How a nanobody meets a lone aspartate and a glycine-rich loop on a STAS/SEC14 domain

The residue that stands out at this site is an aspartate, the only acidic side chain in a patch made mostly of small, greasy or neutral residues. Just before it in the sequence runs a short loop containing two glycines, and a lone arginine sits elsewhere in the patch. The target is a STAS/SEC14 domain-containing protein from Cesiribacter, and the binder is a nanobody. Every structure and contact described here is a model, and whether a swap helped, hurt or made no difference was decided by calculation, not at the bench.

Target sequence: MISKQAATVRLFEKTYLVLEYDAQEQLLIQNWKGFASSVQFREGIEKSIDVFKQHKVTRLLSNTKDSAVVKKEDTDWAATYAVGKMLQHGLRSMAFIIPTNAFTQMSVKNFSGLAGGALDQQFFDDVDKAIVWLTAK
Starting nanobody: EVQLVESGGGVVQPGGSLRLSCVASRITFDESIMAWYRQTPGNQRDWLATIFSNGRTKYADSVKGRFTVSRDNAKNTVYLQMNSLRPEDTALYYCRDFVTNYWGQGTLVTVSS

Predicted starting complex, target first:
Amino acid sequence: MISKQAATVRLFEKTYLVLEYDAQEQLLIQNWKGFASSVQFREGIEKSIDVFKQHKVTRLLSNTKDSAVVKKEDTDWAATYAVGKMLQHGLRSMAFIIPTNAFTQMSVKNFSGLAGGALDQQFFDDVDKAIVWLTAK
Amino acid sequence: EVQLVESGGGVVQPGGSLRLSCVASRITFDESIMAWYRQTPGNQRDWLATIFSNGRTKYADSVKGRFTVSRDNAKNTVYLQMNSLRPEDTALYYCRDFVTNYWGQGTLVTVSS
Repeated sequence: MISKQAATVRLFEKTYLVLEYDAQEQLLIQNWKGFASSVQFREGIEKSIDVFKQHKVTRLLSNTKDSAVVKKEDTDWAATYAVGKMLQHGLRSMAFIIPTNAFTQMSVKNFSGLAGGALDQQFFDDVDKAIVWLTAK
Repeated sequence: EVQLVESGGGVVQPGGSLRLSCVASRITFDESIMAWYRQTPGNQRDWLATIFSNGRTKYADSVKGRFTVSRDNAKNTVYLQMNSLRPEDTALYYCRDFVTNYWGQGTLVTVSS
């Protein structure tokens, strides 16, 4: 069999967020897409925390390329509370895919500034480069 | 509830030193991930340093070589030794426990030129 073996399992799927987990690489991938309300955003983050609690995860890729802007209050909450929970459960490294939306870039920059001290973190314009960086750590 | 109390702030001349303390209560301190931040009026809190439960540390480039974070688990205390202080270090300094997501009230450091 020469075909590529799928390495990820889809653990959560909504129009605004798909979570994929690679157990071999201890990697959680958040694929954010479009608009998420405060309730939806926080639901997606809480589900991500559940993955850290239920599985061995040390690496996080936040794909925000096609994400709409998130309210500052929600990104502040994520960067403090959520990162704290993820760190407690093993998070060491986080990569971001640079959003195409300028207001979303501001949201991700705010998150990174608040959270970055506890994490090895890096920004990429390409998912494959981000995964290479995460798995080399 | 969880309580973090900073102390050691004050007025110091440029080039001087201060040591800040943060005493934690009602947490499992020897498993904590503790960090120091600072804030100037109208700005967000800037991360400065983190100390992990195993003693590993990380520093912001702006303070590396001048500031040292340390912990004393017997006293439930994290410290920030600040050397070679500059006027731009004037700020309200906060400690934070990442695990519980609690912050202290802050201690004011003023570096007068």

Both chains are numbered sequentially from their first residue, so the nanobody numbers follow no antibody scheme. The aspartate is target Asp120, the loop is target Gly116 to Leu119, and the arginine is target Arg92. In the starting model, the binder's Lys58 in CDR2 formed a salt bridge with target Asp120 and hydrogen-bonded to the backbone of target Leu119. Binder Thr50 hydrogen-bonded to the backbone of target Gly117. The binder's Ile33 (CDR1) and Phe98 (CDR3) covered target Leu87, while its Arg56 sat close to target Arg92, positive facing positive. Swaps were tried in turn, each on the running best.

The first candidate carried Asn101His, in CDR3. Predicted affinity fell, and the running best stayed as it was. Asn101 had hydrogen-bonded to target Thr80 and rested against it. The model could not place the variant reliably, so its new contacts are unknown. Histidine's bulkier ring may not fit where the smaller asparagine did.

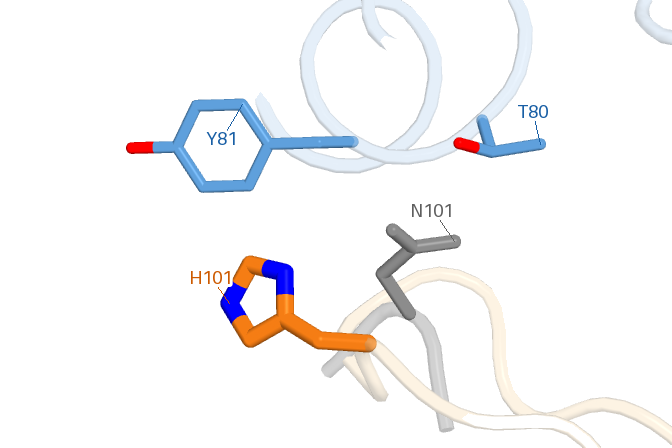
Asn101His laid onto the earlier design's pose, with the old side chain gray, the new one orange, and target residues Thr80 and Tyr81 blue. The close-ups each come from a single predicted structure, whose polar contacts are dashed; the discussion ignores those that don't recur across predictions.

Next came Phe52Tyr/Lys58Leu, both in CDR2. The pair was expected to reduce affinity and was not kept. Phe52 had made only marginal contact with target Ala118, whereas Lys58 held the salt bridge to target Asp120. No reliable pose came back, and the two swaps can't be separated here. A likely contributor is that leucine has no charge to offer the aspartate.

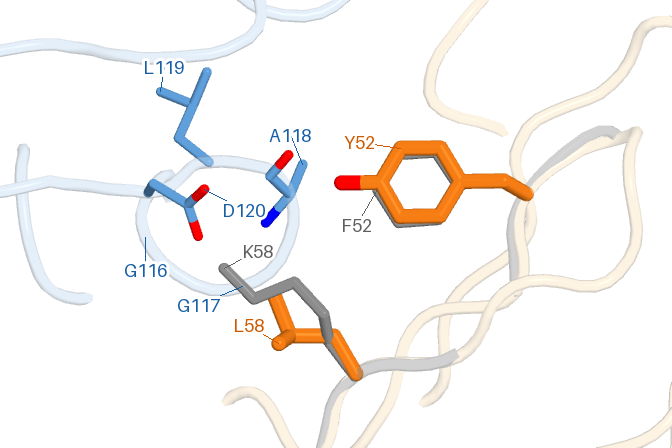
Phe52Tyr and Lys58Leu laid onto the earlier design's pose, near target residues Gly116, Gly117, Ala118, Leu119 and Asp120.

Lys58Glu was then tried alone. It was predicted to weaken binding, so Lys58 remained. Once more the variant had no dependable pose, but the charge argument is simple: glutamate would put a negative side chain where a positive one had paired with target Asp120, and repulsion probably replaced attraction.

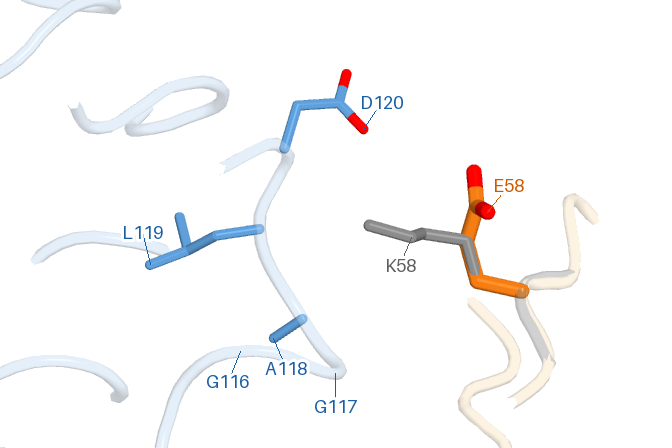
Lys58Glu laid onto the earlier design's pose, near target residues Gly116, Gly117, Ala118, Leu119 and Asp120.

The following candidate combined Ser53Asn/Lys58Arg, again in CDR2. Predicted affinity rose, and both swaps were carried forward. Arg58 kept the salt bridge to target Asp120, hydrogen-bonded to the backbone of target Gly117 in place of Leu119, and lay against target Ala118 and Leu119. Asn53, where serine had made no steady contact, only grazed target Gln88. Arginine keeps the positive charge and is larger, which may explain part of the gain, though the pair was never split.

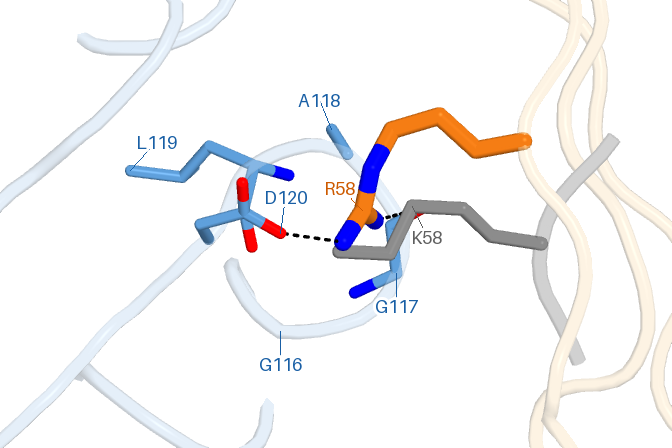
Lys58Arg near target residues Gly116, Gly117, Ala118, Leu119 and Asp120.

Phe52Tyr returned, this time with Phe98Tyr in CDR3. This pair was predicted to strengthen binding and became part of the running best. Both phenylalanines had been packed against target Leu87 and Ala118, with Phe98 also reaching Val83, Gly84 and Ala115. Each tyrosine gained a hydrogen bond to the backbone of target Ala118. Tyr52 now lay against target Arg92 as well, while Tyr98 gave up some of its greasy contacts. The added hydroxyls plausibly helped, but the result belongs to the pair.

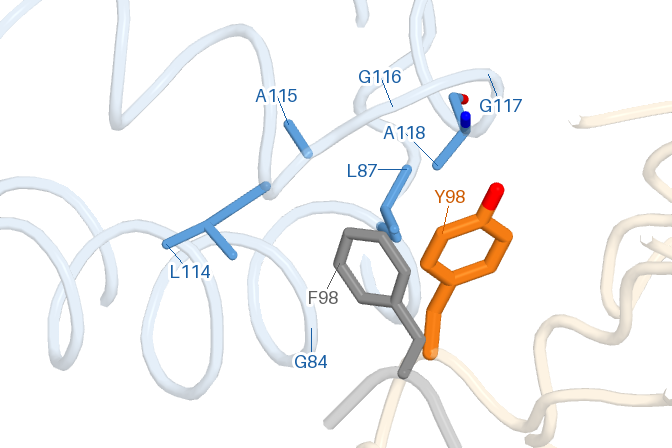
Phe98Tyr near target residues Gly84, Leu87, Leu114, Ala115, Gly116, Gly117 and Ala118.

Thr50Phe/Tyr98Arg was next, one swap in CDR2 and one in CDR3. Predicted affinity fell by a wide margin, and neither was kept. Thr50 had been touching target Gly117 and Ala118 only lightly, while Tyr98 packed on target Leu87 and Ala118 and hydrogen-bonded to the backbone of Ala118. With no reliable pose for the variant, the damage can't be assigned to either swap. Large size at 50 and positive charge at 98 are both possible culprits.

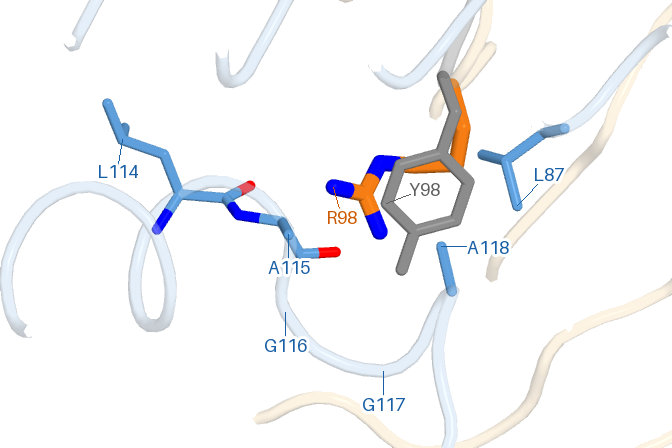
Tyr98Arg laid onto the earlier design's pose, near target residues Leu87, Leu114, Ala115, Gly116, Gly117 and Ala118.

A single CDR2 swap followed, Asn54Asp. It was expected to enhance affinity and joined the running best. Asn54 had made only a glancing contact with target Arg92, and Asp54 formed a salt bridge with it. Opposite charges are the natural reading, since the new acid gives the arginine a partner.

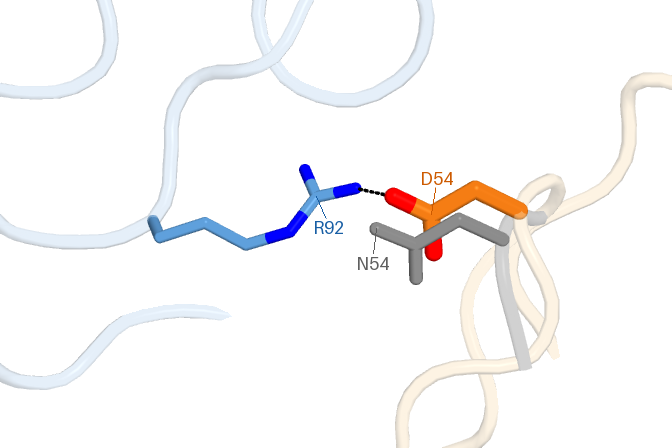
Asn54Asp near target residue Arg92.

In CDR3, Val99His was predicted to weaken binding severely, and valine stayed. The odd part is that both side chains were modelled against the same residue, target Gln88. The contacts therefore don't account for the size of the drop. Trading a greasy side chain for a polar ring may be part of it.

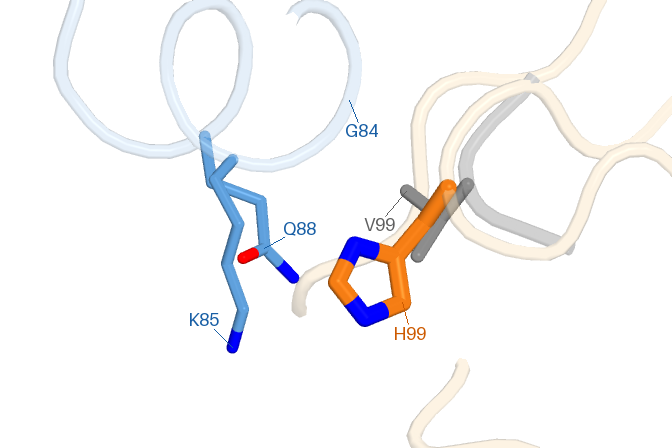
Val99His near target residues Gly84, Lys85 and Gln88.

Position 58 came up again with Arg58Asn. The calculation gave a large fall in predicted affinity, so Arg58 was retained. At this stage it was hydrogen-bonded to the backbone of target Gly117 and Leu119 and lay against Asp120. The asparagine variant had no trustworthy pose. Asparagine is shorter and uncharged, so it probably can't do the same work beside the aspartate.

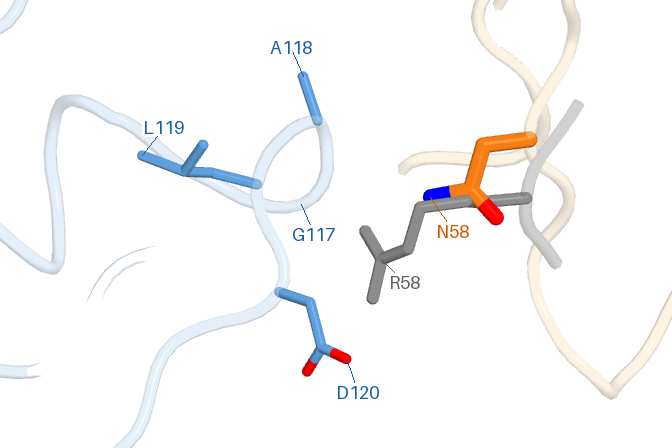
Arg58Asn near target residues Gly117, Ala118, Leu119 and Asp120.

Arg96Leu, in CDR3, was also expected to reduce affinity and was dropped. Arg96 had hydrogen-bonded to the backbone of target Leu114, and Leu96 made no steady contact with the target. Tyr98 picked up some packing on target Gly117, evidently not enough to compensate. Leucine's side chain can't form hydrogen bonds, which fits the loss.

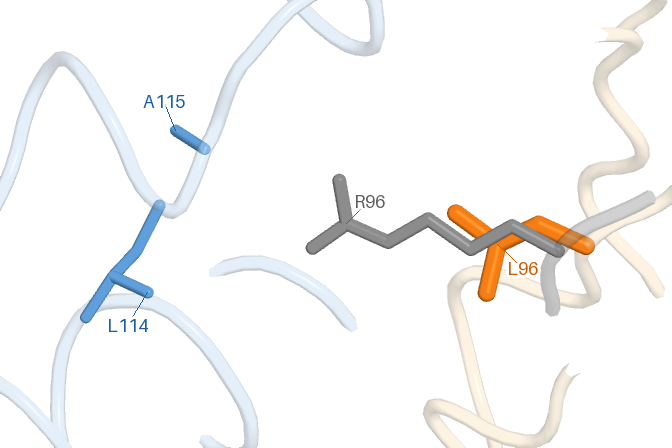
Arg96Leu near target residues Leu114 and Ala115.

Attention then returned to the neighborhood of target Arg92 with Arg56Ser. Predicted affinity rose, and Ser56 was carried forward. Arg56 had been a like charge close to the target's arginine, while Ser56 made only slight contact with it. Asn53 also gained packing on target Gln88. Relief from repulsion is the likeliest reason.

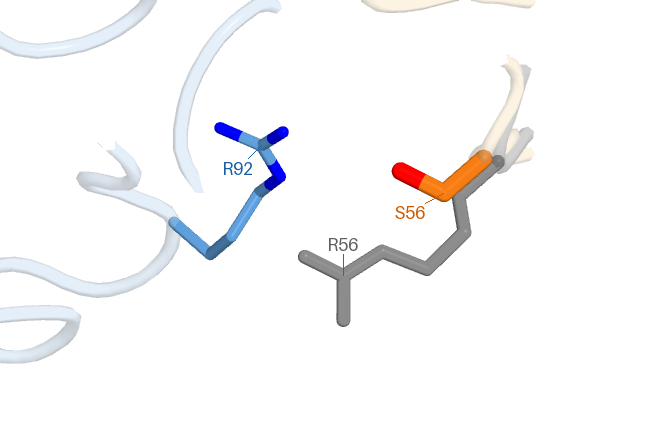
Arg56Ser near target residue Arg92.

Ile33His, in CDR1, was predicted to weaken binding by a large margin, and isoleucine stayed. On paper His33 looked respectable: it kept the contacts with target Leu87 and Gln88 and added a hydrogen bond to the backbone of Gly84. Elsewhere, however, Asn53 lost its hydrogen bond to the backbone of target Gln88, and Val99 lost its packing there. A polar ring may also suit the spot against target Leu87 less well than a greasy side chain.

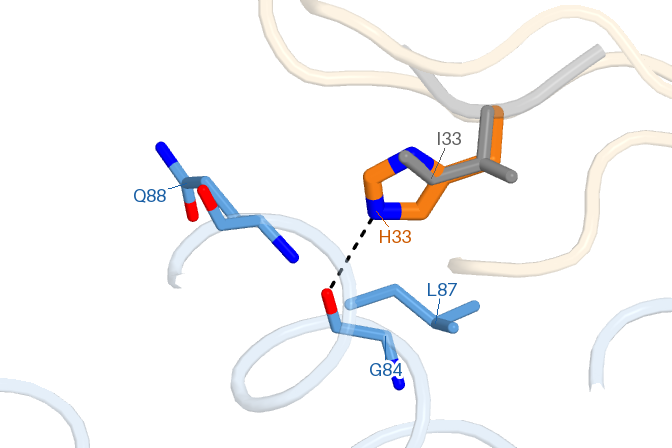
Ile33His near target residues Gly84, Leu87 and Gln88.

Val99Met revisited CDR3. It was predicted to strengthen binding and became part of the running best. Val99 had packed on target Gly84 and Gln88; Met99 held both and extended to Lys85. Ser56 also gained a hydrogen bond to target Arg92. The longer side chain, still greasy, probably covers more of the surface.

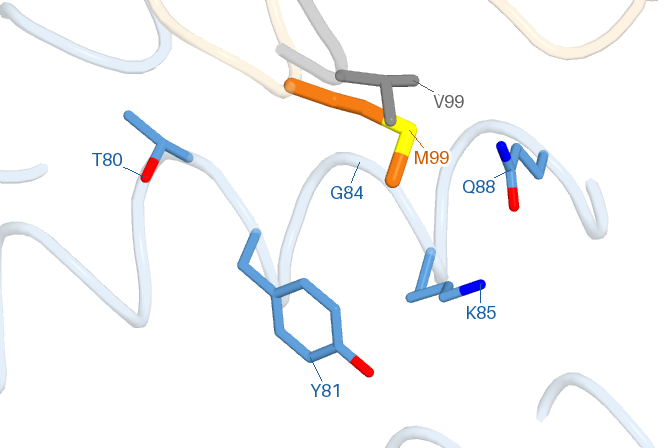
Val99Met near target residues Thr80, Tyr81, Gly84, Lys85 and Gln88.

Tyr98Asp was a more radical change in CDR3. Predicted affinity rose again, and Asp98 was kept. The contacts don't explain this. Tyr98 had packed on target Ala115 and Ala118, while Asp98 only brushed those two and Thr80. Thr50 lost its hydrogen bond to the backbone of target Gly117, though it gained packing on Ala118, and Arg58 lost its bond to the backbone of Leu119.

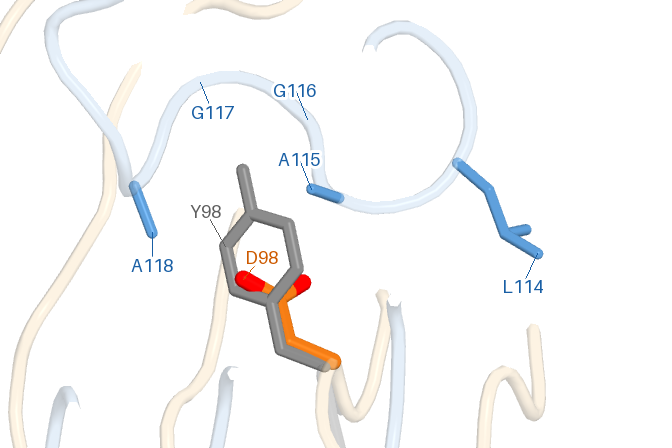
Tyr98Asp near target residues Leu114, Ala115, Gly116, Gly117 and Ala118.

Asp98Glu tested a longer acid at the same position. It was expected to reduce affinity, leaving Asp98 in place. Glu98 actually packed on target Ala118, more firmly than aspartate had touched it, so the contacts again offer no clear reason. The charge is unchanged, which leaves the extra length as the main suspect.

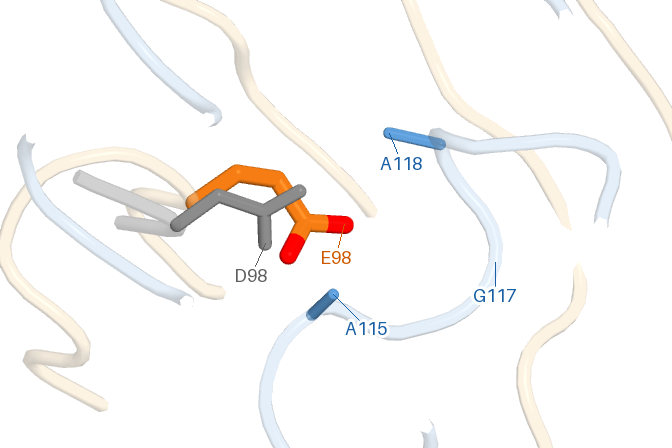
Asp98Glu near target residues Ala115, Gly117 and Ala118.

Tyr52Phe took the hydroxyl back off the CDR2 tyrosine. The swap was predicted to weaken binding, and Tyr52 stayed. Phe52 packed on target Leu87 and Arg92 but lost the hydrogen bond to the backbone of Ala118. The salt bridge from Asp54 and the hydrogen bond from Ser56, both to target Arg92, disappeared too. A few new contacts formed around Ile33 and Tyr37 without rescuing the prediction. Since only the hydroxyl was removed, it appears to matter in this background.

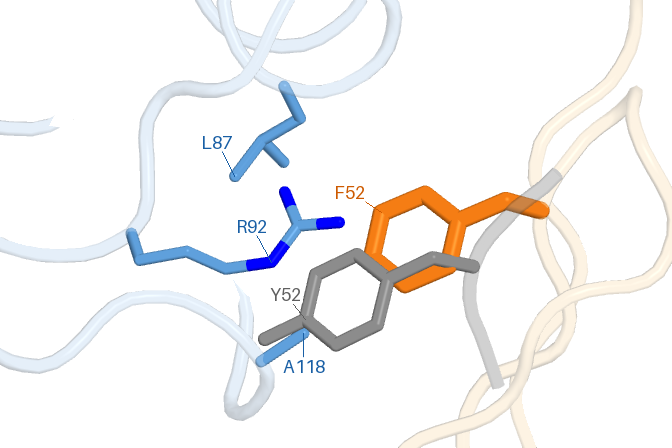
Tyr52Phe near target residues Leu87, Arg92 and Ala118.

That leaves the candidate with Asp98 as the overall best, and its predicted affinity is far above that of the starting design. It differs from the start by Phe52Tyr, Ser53Asn, Asn54Asp, Arg56Ser, Lys58Arg, Phe98Asp and Val99Met.

Best design: EVQLVESGGGVVQPGGSLRLSCVASRITFDESIMAWYRQTPGNQRDWLATIYNDGSTRYADSVKGRFTVSRDNAKNTVYLQMNSLRPEDTALYYCRDDMTNYWGQGTLVTVSS

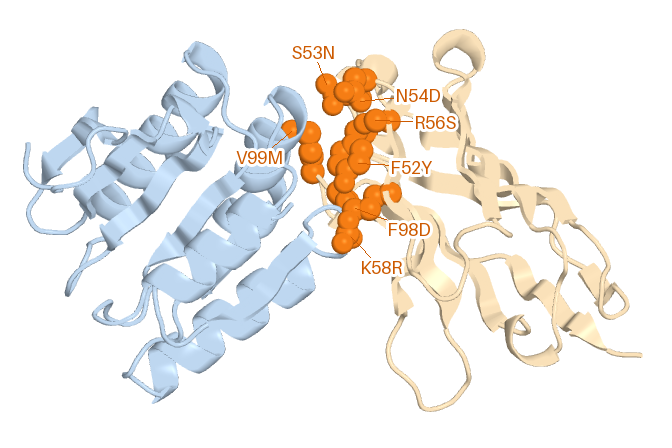
The whole final complex, with the target pale blue, the binder pale orange, and the side chains that differ from the start shown as orange spheres.

What does this target want from a binder? The predictions favor a long, positive side chain at binder position 58, facing target Asp120 and the glycine loop. Arginine is the best supported, although it arrived together with Asn53. Glutamate and asparagine each failed there alone, and leucine failed in a pair. Around target Arg92, they favor an acid at 54 and a small, neutral, polar residue at 56, and they count against a second arginine nearby. Tyrosine suits 52, where it can use both its ring and its hydroxyl.

On the helix side, keep greasy side chains at 33, against target Leu87, and at 99, where methionine did better than valine; histidine was strongly disfavored at both. Keep Arg96 for the backbone of target Leu114 and Asn101 for Thr80, remembering that only one replacement was tried at each. Position 98 is the least understood: aspartate was favored over both tyrosine and glutamate, for reasons the contacts don't show, and arginine appeared only in a failed pair. Phenylalanine at 50 carries the same uncertainty, so treat it as a risk, not a settled rule.